The starting design was a 115-residue nanobody, modelled against a polysaccharide biosynthesis domain-containing protein from flatworms (Platyhelminthes). The structures and binding outcomes described here all came from computation, with nothing measured.

Target sequence: MPPELELCWATKAYQHAEIHFNLLCALPDTRLLKLTSLDDVIYQRFEEIFNGMELKSMDELQLKSESSKATWRDFCNEFKEKVDDFNFATLLRLDASKGYDATNTCIVPRIQFLTIEIARNRRGLNDTRTLQKYNKKIS

Starting nanobody: QVQLQESGGGLVQAGGSLRLSCAVSGITFSDLQLYWYRQAPGKQRELVAIIRDDGSTYYADSAKGRFTISRDNTKNTVYLQMDNLKPEDTAVYYCNAIQDLYEYWGQGTQVTVSS

Backbone model:
Amino acid sequence: MPPELELCWATKAYQHAEIHFNLLCALPDTRLLKLTSLDDVIYQRFEEIFNGMELKSMDELQLKSESSKATWRDFCNEFKEKVDDFNFATLLRLDASKGYDATNTCIVPRIQFLTIEIARNRRGLNDTRTLQKYNKKIS
Amino acid sequence: QVQLQESGGGLVQAGGSLRLSCAVSGITFSDLQLYWYRQAPGKQRELVAIIRDDGSTYYADSAKGRFTISRDNTKNTVYLQMDNLKPEDTAVYYCNAIQDLYEYWGQGTQVTVSS
């Protein structure tokens, strides 16, 4: 991968993270959020496959384990032709109570990001008041 | 190409009413969650109202009881009815949609409320 192309990917990933975090901070209740036209379908499939998964504070090593990657690969492939750019590299916050910083991010496919964040929203894990104290770190 | 186009702004006296419209094209409107934001001179852009695809709504405290967001899926249009307008409502009003982390904004429409 040429260095210029790698920098372009990183720039887009940070832009997406900024848009997402600003949205989380702008809403009084992130249960109001809709991230995709398929949120209901994505969340239903998530609950069927990943029942009981811890979402509030995630461990990157567990997320990147071979068994986790295999299950997520199969899940993500269900949405291959349904979600634009479904496998695009996307920044995910590991701890839902914190913002996007170097110690709290990892790179995942776009559909995995969407799935986790839809579930976090619906389960009330993205608490706007908690997240707003990180807002000035983005400016 | 996705386009959001606001209209209906203008000059109105305090206590008056305006209805803003935002026409949406290039994307499936019935699936969208739609937002109205506003930005007064020298201030940051702020959320005014949200309407979800199921028709449920949310209002910022500054808009509650005076503003009503609505949608017409047959016309691919979202509306902001603004009643009992005050000079502090003077701002550029923006229509916004976010889908799949892609952000879409209109160009904005000026609302000016004179005392």

Residues are numbered sequentially along each chain, without an antibody numbering scheme. The binder's CDR1 and CDR2 loops lay along the target's loop from Pro28 to Ser37. CDR3 met the target helices bearing His16, Ile19, His20, Leu23, Arg110 and Phe113, and reached loop residues including Asp85. Each candidate carried mutations to the template, the best binder up to that point.

## Candidate 1

Glutamine 33 to glutamate, tyrosine 102 to alanine and glutamate 103 to tyrosine were combined. Gln33 had hydrogen-bonded to the target's Leu32 backbone and touched Lys34, Tyr102 had engaged its Asp85 and Arg110, and Glu103 its Ile19.

Compared with the template, the set was predicted to reduce affinity. No reliable pose emerged, and no single mutation could be blamed.

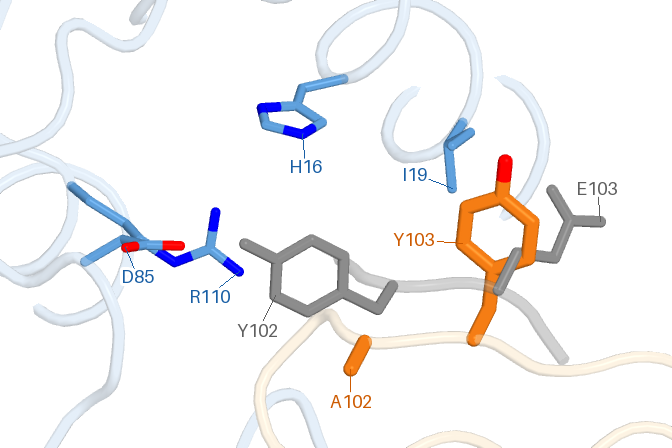
Tyrosine 102 to alanine and glutamate 103 to tyrosine, overlaid on the earlier pose near target Ile19, Asp85 and Arg110, with old side chains gray, new ones orange and target residues blue. Dashes in these pictures mark polar contacts in a single prediction; the text follows the consensus of the predictions, so the two can differ.

## Candidate 2

Glutamine 33 to asparagine shortened the side chain that reached the target's Leu32 backbone, while aspartate 53 to glutamate lengthened the salt-bridge partner of its Lys34.

Owing to these mutations, the modelled complex weakened. Its pose was uncertain, but either contact may have depended on side-chain length.

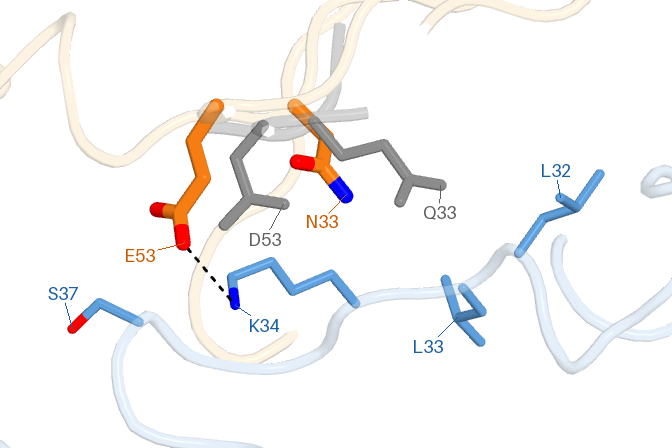
Glutamine 33 to asparagine and aspartate 53 to glutamate near target Leu32 and Lys34.

## Candidate 3

The binder was altered by tyrosine 58 to leucine, replacing a ring that rested against the target's Pro28 and Leu32.

Its predicted grip loosened, and it could not be placed reliably. A broad aromatic face probably covered this nonpolar patch better than a branched chain.

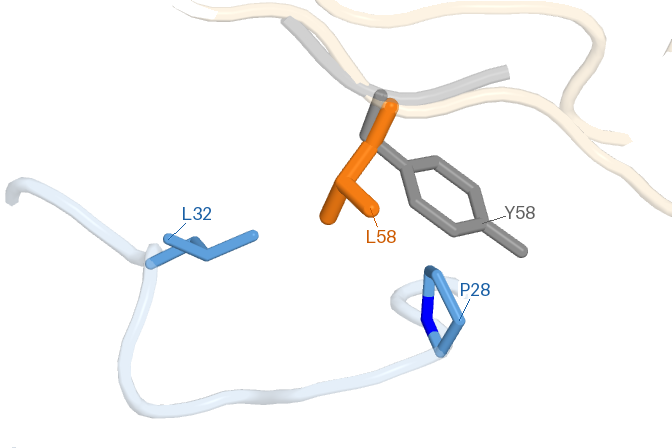
Tyrosine 58 to leucine beside target Pro28 and Leu32.

## Candidate 4

Arginine 52 to asparagine removed a long, charged side chain lying against the target's Leu32.

In its presence, predicted binding appeared diminished, with no dependable pose. This template may have needed arginine's reach.

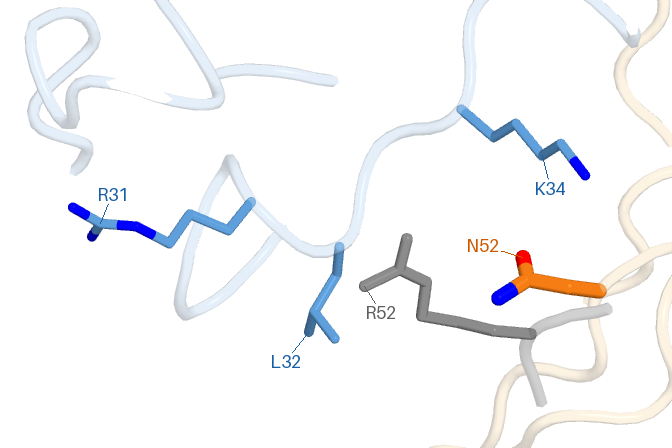
Arginine 52 to asparagine near target Arg31, Leu32 and Lys34.

## Candidate 5

Aspartate 31 to glutamate accompanied aspartate 100 to glutamate. Asp31 had touched the target's Ser37 and hydrogen-bonded through its backbone to Lys34. Asp100 had touched target Thr36, with backbone bonds to Leu35 and Arg110.

Bearing both, the binder was predicted to bind with about unchanged strength, and the template stayed. Glu31 only grazed Ser37. Glu100 kept the old contacts and added a hydrogen bond to the target's Asp84 backbone, possibly offset by repulsion between the acids.

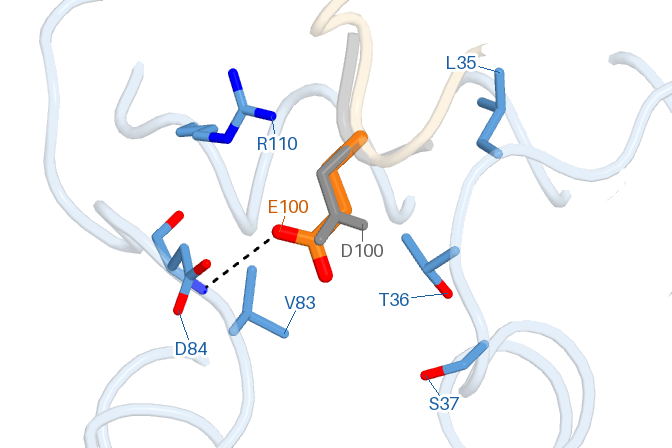
Aspartate 100 to glutamate among target Leu35, Thr36, Asp84 and Arg110.

## Candidate 6

Aspartate 31 to glutamate, beside the target's Lys34 and Ser37, was paired with leucine 32 to alanine. The binder's Leu32 had made no steady target contact.

The pair was a predicted improvement and became the template. Glu31 skimmed Ser37 and Ala32 made no lasting contact, but the interface shifted. Binder Arg52 met Lys34, Asp54 formed a salt bridge with it, and Asp53 reached Ser37, while Gln33 and Asp100 lost hydrogen bonds. A smaller residue 32 may have let the loops resettle, though neither mutation was tested alone.

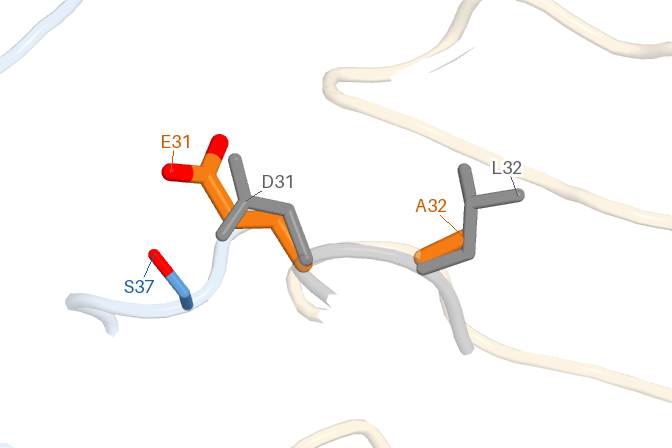
Aspartate 31 to glutamate and leucine 32 to alanine near target Ser37, with the two binders superimposed.

## Candidate 7

Glutamine 99 to lysine added a positive charge at a CDR3 position without steady target contact.

Relative to the template, it was predicted to enhance affinity and was carried forward. Lys99 formed a salt bridge with the target's Asp84, and Tyr102 gained a hydrogen bond to its Arg110. Complementing the acidic loop was the likely benefit.

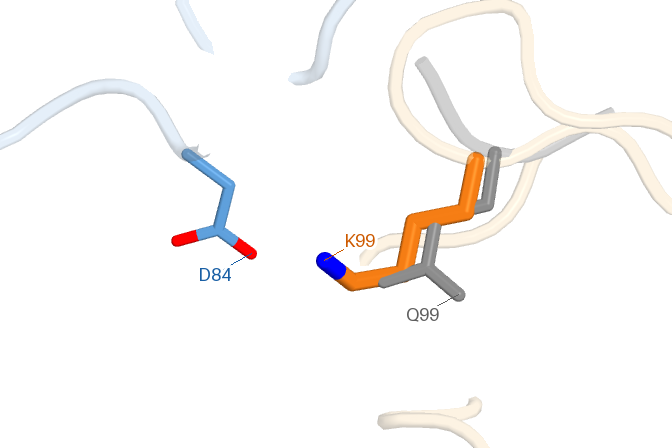
Glutamine 99 to lysine beside target Asp84.

## Candidate 8

Tyrosine 35 to valine came with isoleucine 50 to phenylalanine. Tyr35 had brushed the target's Leu23 and Leu33, and Ile50 its Leu27.

With these mutations, the modelled complex weakened. Phe50 pressed against target Leu27 and Leu32, but Val35 lost touch, Arg52 lost its hydrogen bond to the target's Leu32 backbone, and Ser37 contacts disappeared. Either the lost tyrosine or the bulkier residue 50 could have unsettled the fit.

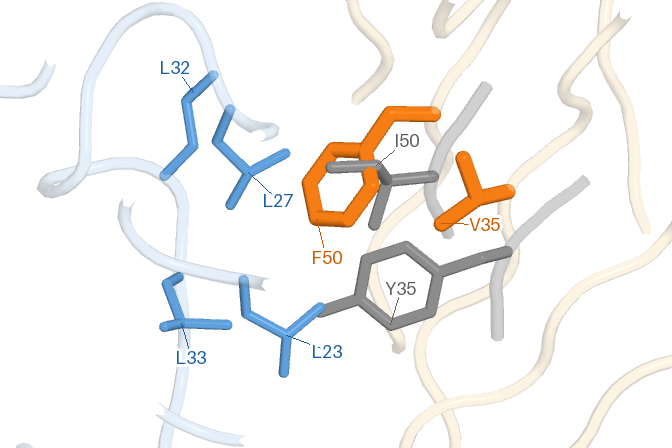
Tyrosine 35 to valine and isoleucine 50 to phenylalanine near target Leu23, Leu27, Leu32 and Leu33.

## Candidate 9

The binder was altered by tyrosine 35 to valine, tyrosine 58 to lysine and glutamate 103 to methionine. The old residues had met the target's Leu23 and Leu33 (lightly), Pro28 and Leu32, and Ile19, respectively.

Its predicted grip loosened greatly, leaving no trustworthy pose. Removing two rings from nonpolar patches was a plausible cause, although the three effects could not be separated.

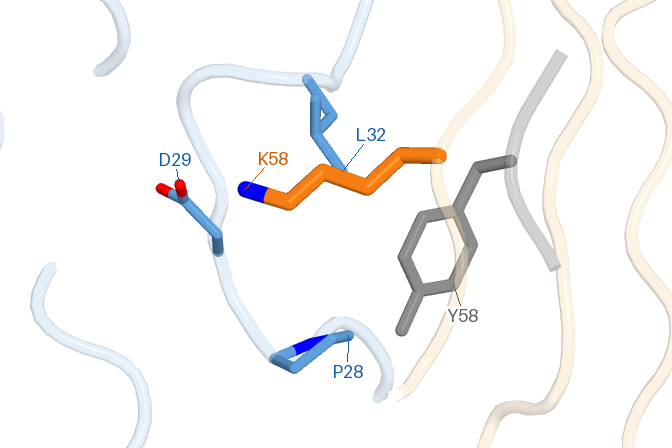
Tyrosine 58 to lysine near target Pro28, Asp29 and Leu32.

## Candidate 10

Isoleucine 98 to leucine moved the branch point of a side chain touching the target's Leu23.

With leucine present, predicted binding appeared enhanced, and this became the template. Leu98 kept the Leu23 contact, while neighbouring Asp100 settled against the target's Asp84 and hydrogen-bonded to its backbone. The new shape may have seated CDR3 better.

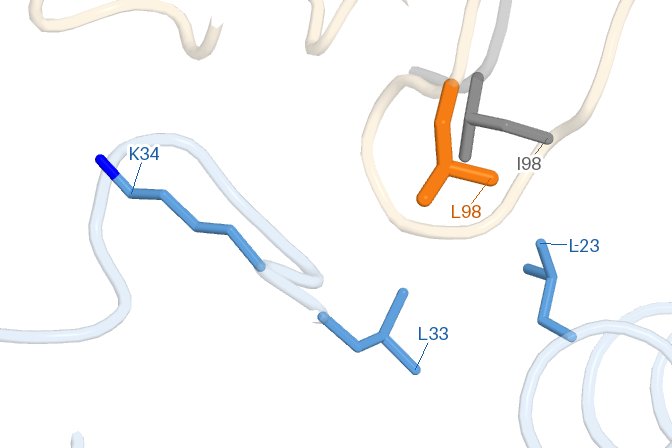
Isoleucine 98 to leucine near target Leu23, Leu33 and Lys34.

## Candidate 11

Arginine 52 to asparagine was tried on this later template, where Arg52 hydrogen-bonded to the target's Leu32 backbone and lay against Lys34.

Bearing asparagine, the binder was expected to bind about as strongly, and the template stayed. Asn52 lost the hydrogen bond but still touched Lys34, and Tyr35 closed onto target Leu23. The mutations adopted since candidate 4 had perhaps made arginine dispensable.

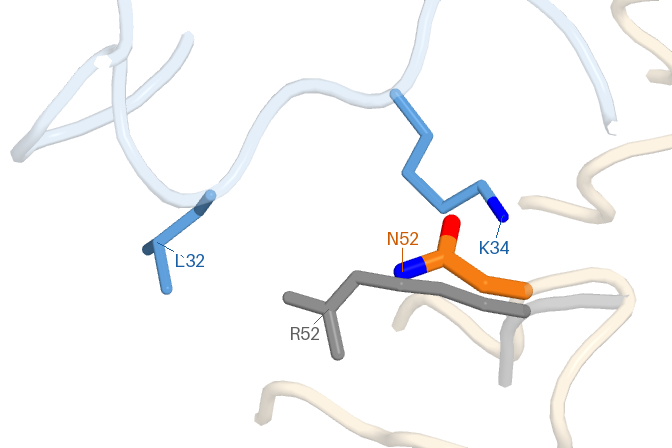
Arginine 52 to asparagine beside target Leu32 and Lys34.

## Candidate 12

Glutamine 33 to leucine and lysine 99 to phenylalanine replaced the partners of the target's Lys34 and Asp84, respectively.

The pair was predicted to be a large setback, and no convincing pose was found. Phenylalanine could not keep the salt bridge, and both mutations probably put nonpolar groups beside target charges.

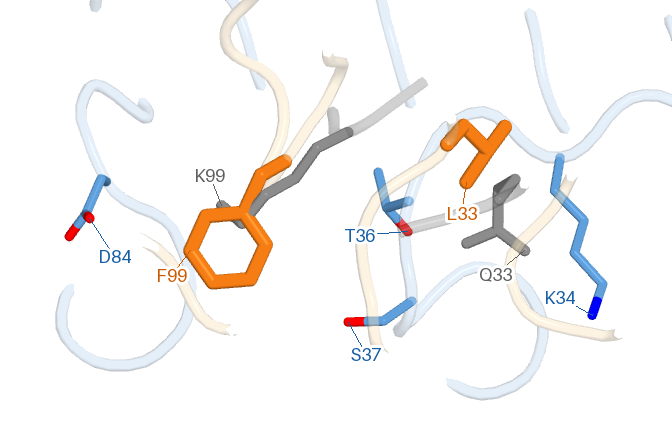
Glutamine 33 to leucine and lysine 99 to phenylalanine near target Lys34 and Asp84.

## Candidate 13

Arginine 52 to asparagine, beside the target's Leu32 and Lys34, joined leucine 101 to isoleucine and tyrosine 102 to asparagine. Leu101 had nestled against target His16, His20 and Phe113, with a backbone bond to Leu35. Tyr102 had hydrogen-bonded to target Asp85 and Arg110.

Compared with the template, the set was predicted to enhance affinity, and all three were kept. Ile101 retained leucine's contacts and added target Leu23 and Leu114. Asn102 held only Asp85, and Asn52 only Lys34. Binder Leu47 and Tyr58 reached Leu27 and Tyr35 met Leu23, though Asp100 lost a backbone bond to Leu35. Since Asn52 alone had been neutral, the gain probably involved the CDR3 mutations, perhaps through fuller nonpolar packing.

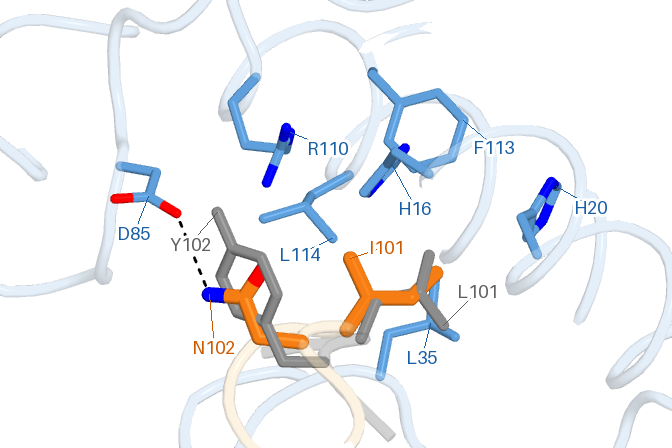
Leucine 101 to isoleucine and tyrosine 102 to asparagine near target His16, His20, Asp85, Phe113 and Leu114.

## Candidate 14

Asparagine 52 to isoleucine placed a branched hydrocarbon where an amide had touched the target's Lys34.

Owing to this mutation, the modelled complex weakened sharply and its pose became unreliable. The site beside the lysine seemed to need a polar side chain.

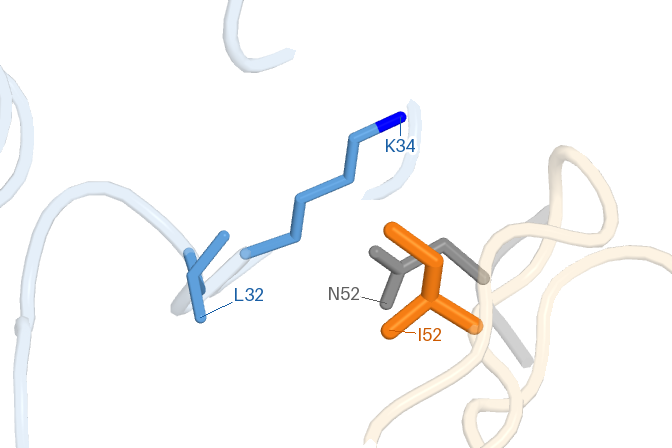
Asparagine 52 to isoleucine near target Leu32 and Lys34.

## Candidate 15

The binder was altered by aspartate 100 to glutamate alone. Asp100 had touched the target's Val83 and Asp84, hydrogen-bonding to the latter's backbone despite their like charges.

Its predicted grip loosened, so the template stayed. Glu100 kept those contacts and added target Leu35, Thr36 and Leu114. However, Leu47 and Tyr58 left Leu27, and Ile101 traded Leu114 for Ile19. The extra length, tolerated in candidate 5, may have disturbed this template's nonpolar packing.

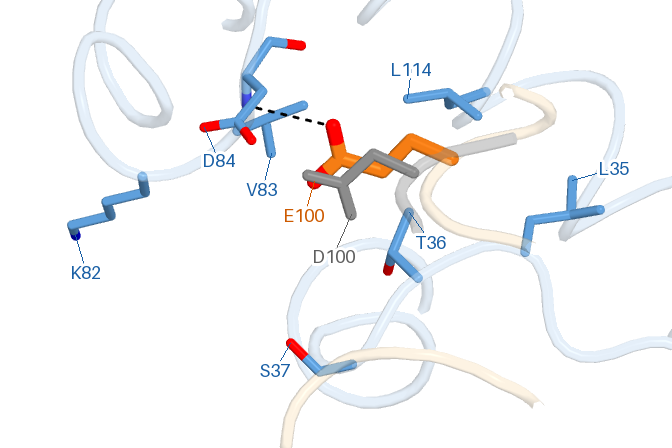
Aspartate 100 to glutamate among target Leu35, Thr36, Val83, Asp84 and Leu114.

## What the target wants

Candidate 13 was the best design, with a confidently modelled interface and predicted binding far better than the start. It carried Glu31, Ala32, Asn52, Leu98, Lys99, Ile101 and Asn102.

Final nanobody: QVQLQESGGGLVQAGGSLRLSCAVSGITFSEAQLYWYRQAPGKQRELVAIINDDGSTYYADSAKGRFTISRDNTKNTVYLQMDNLKPEDTAVYYCNALKDINEYWGQGTQVTVSS

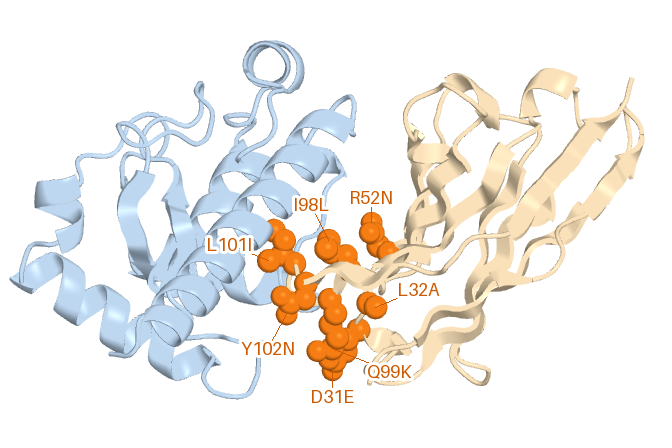
The final complex, with the target pale blue, the binder pale orange and side chains differing from the start as orange spheres.

The predictions favored branched nonpolar side chains against the target's helices: binder Leu98 on Leu23, and Ile101 among His16, His20, Leu23, Phe113 and Leu114. They also favored tyrosines at binder positions 35 and 58, with the latter covering target Leu27, Pro28 and Leu32.

Around the target's charges, they favored polar partners: Gln33, Asn52 and acidic Asp53 at Lys34, positive Lys99 and short Asp100 at Asp84, and a hydrogen-bonding residue 102 at Asp85. They argued against replacing Tyr58, lengthening Asp100 in the final design, or putting nonpolar groups beside Lys34 or Asp84, though the evidence at positions 33, 35, 53, 101 and 102 came only from combined mutations.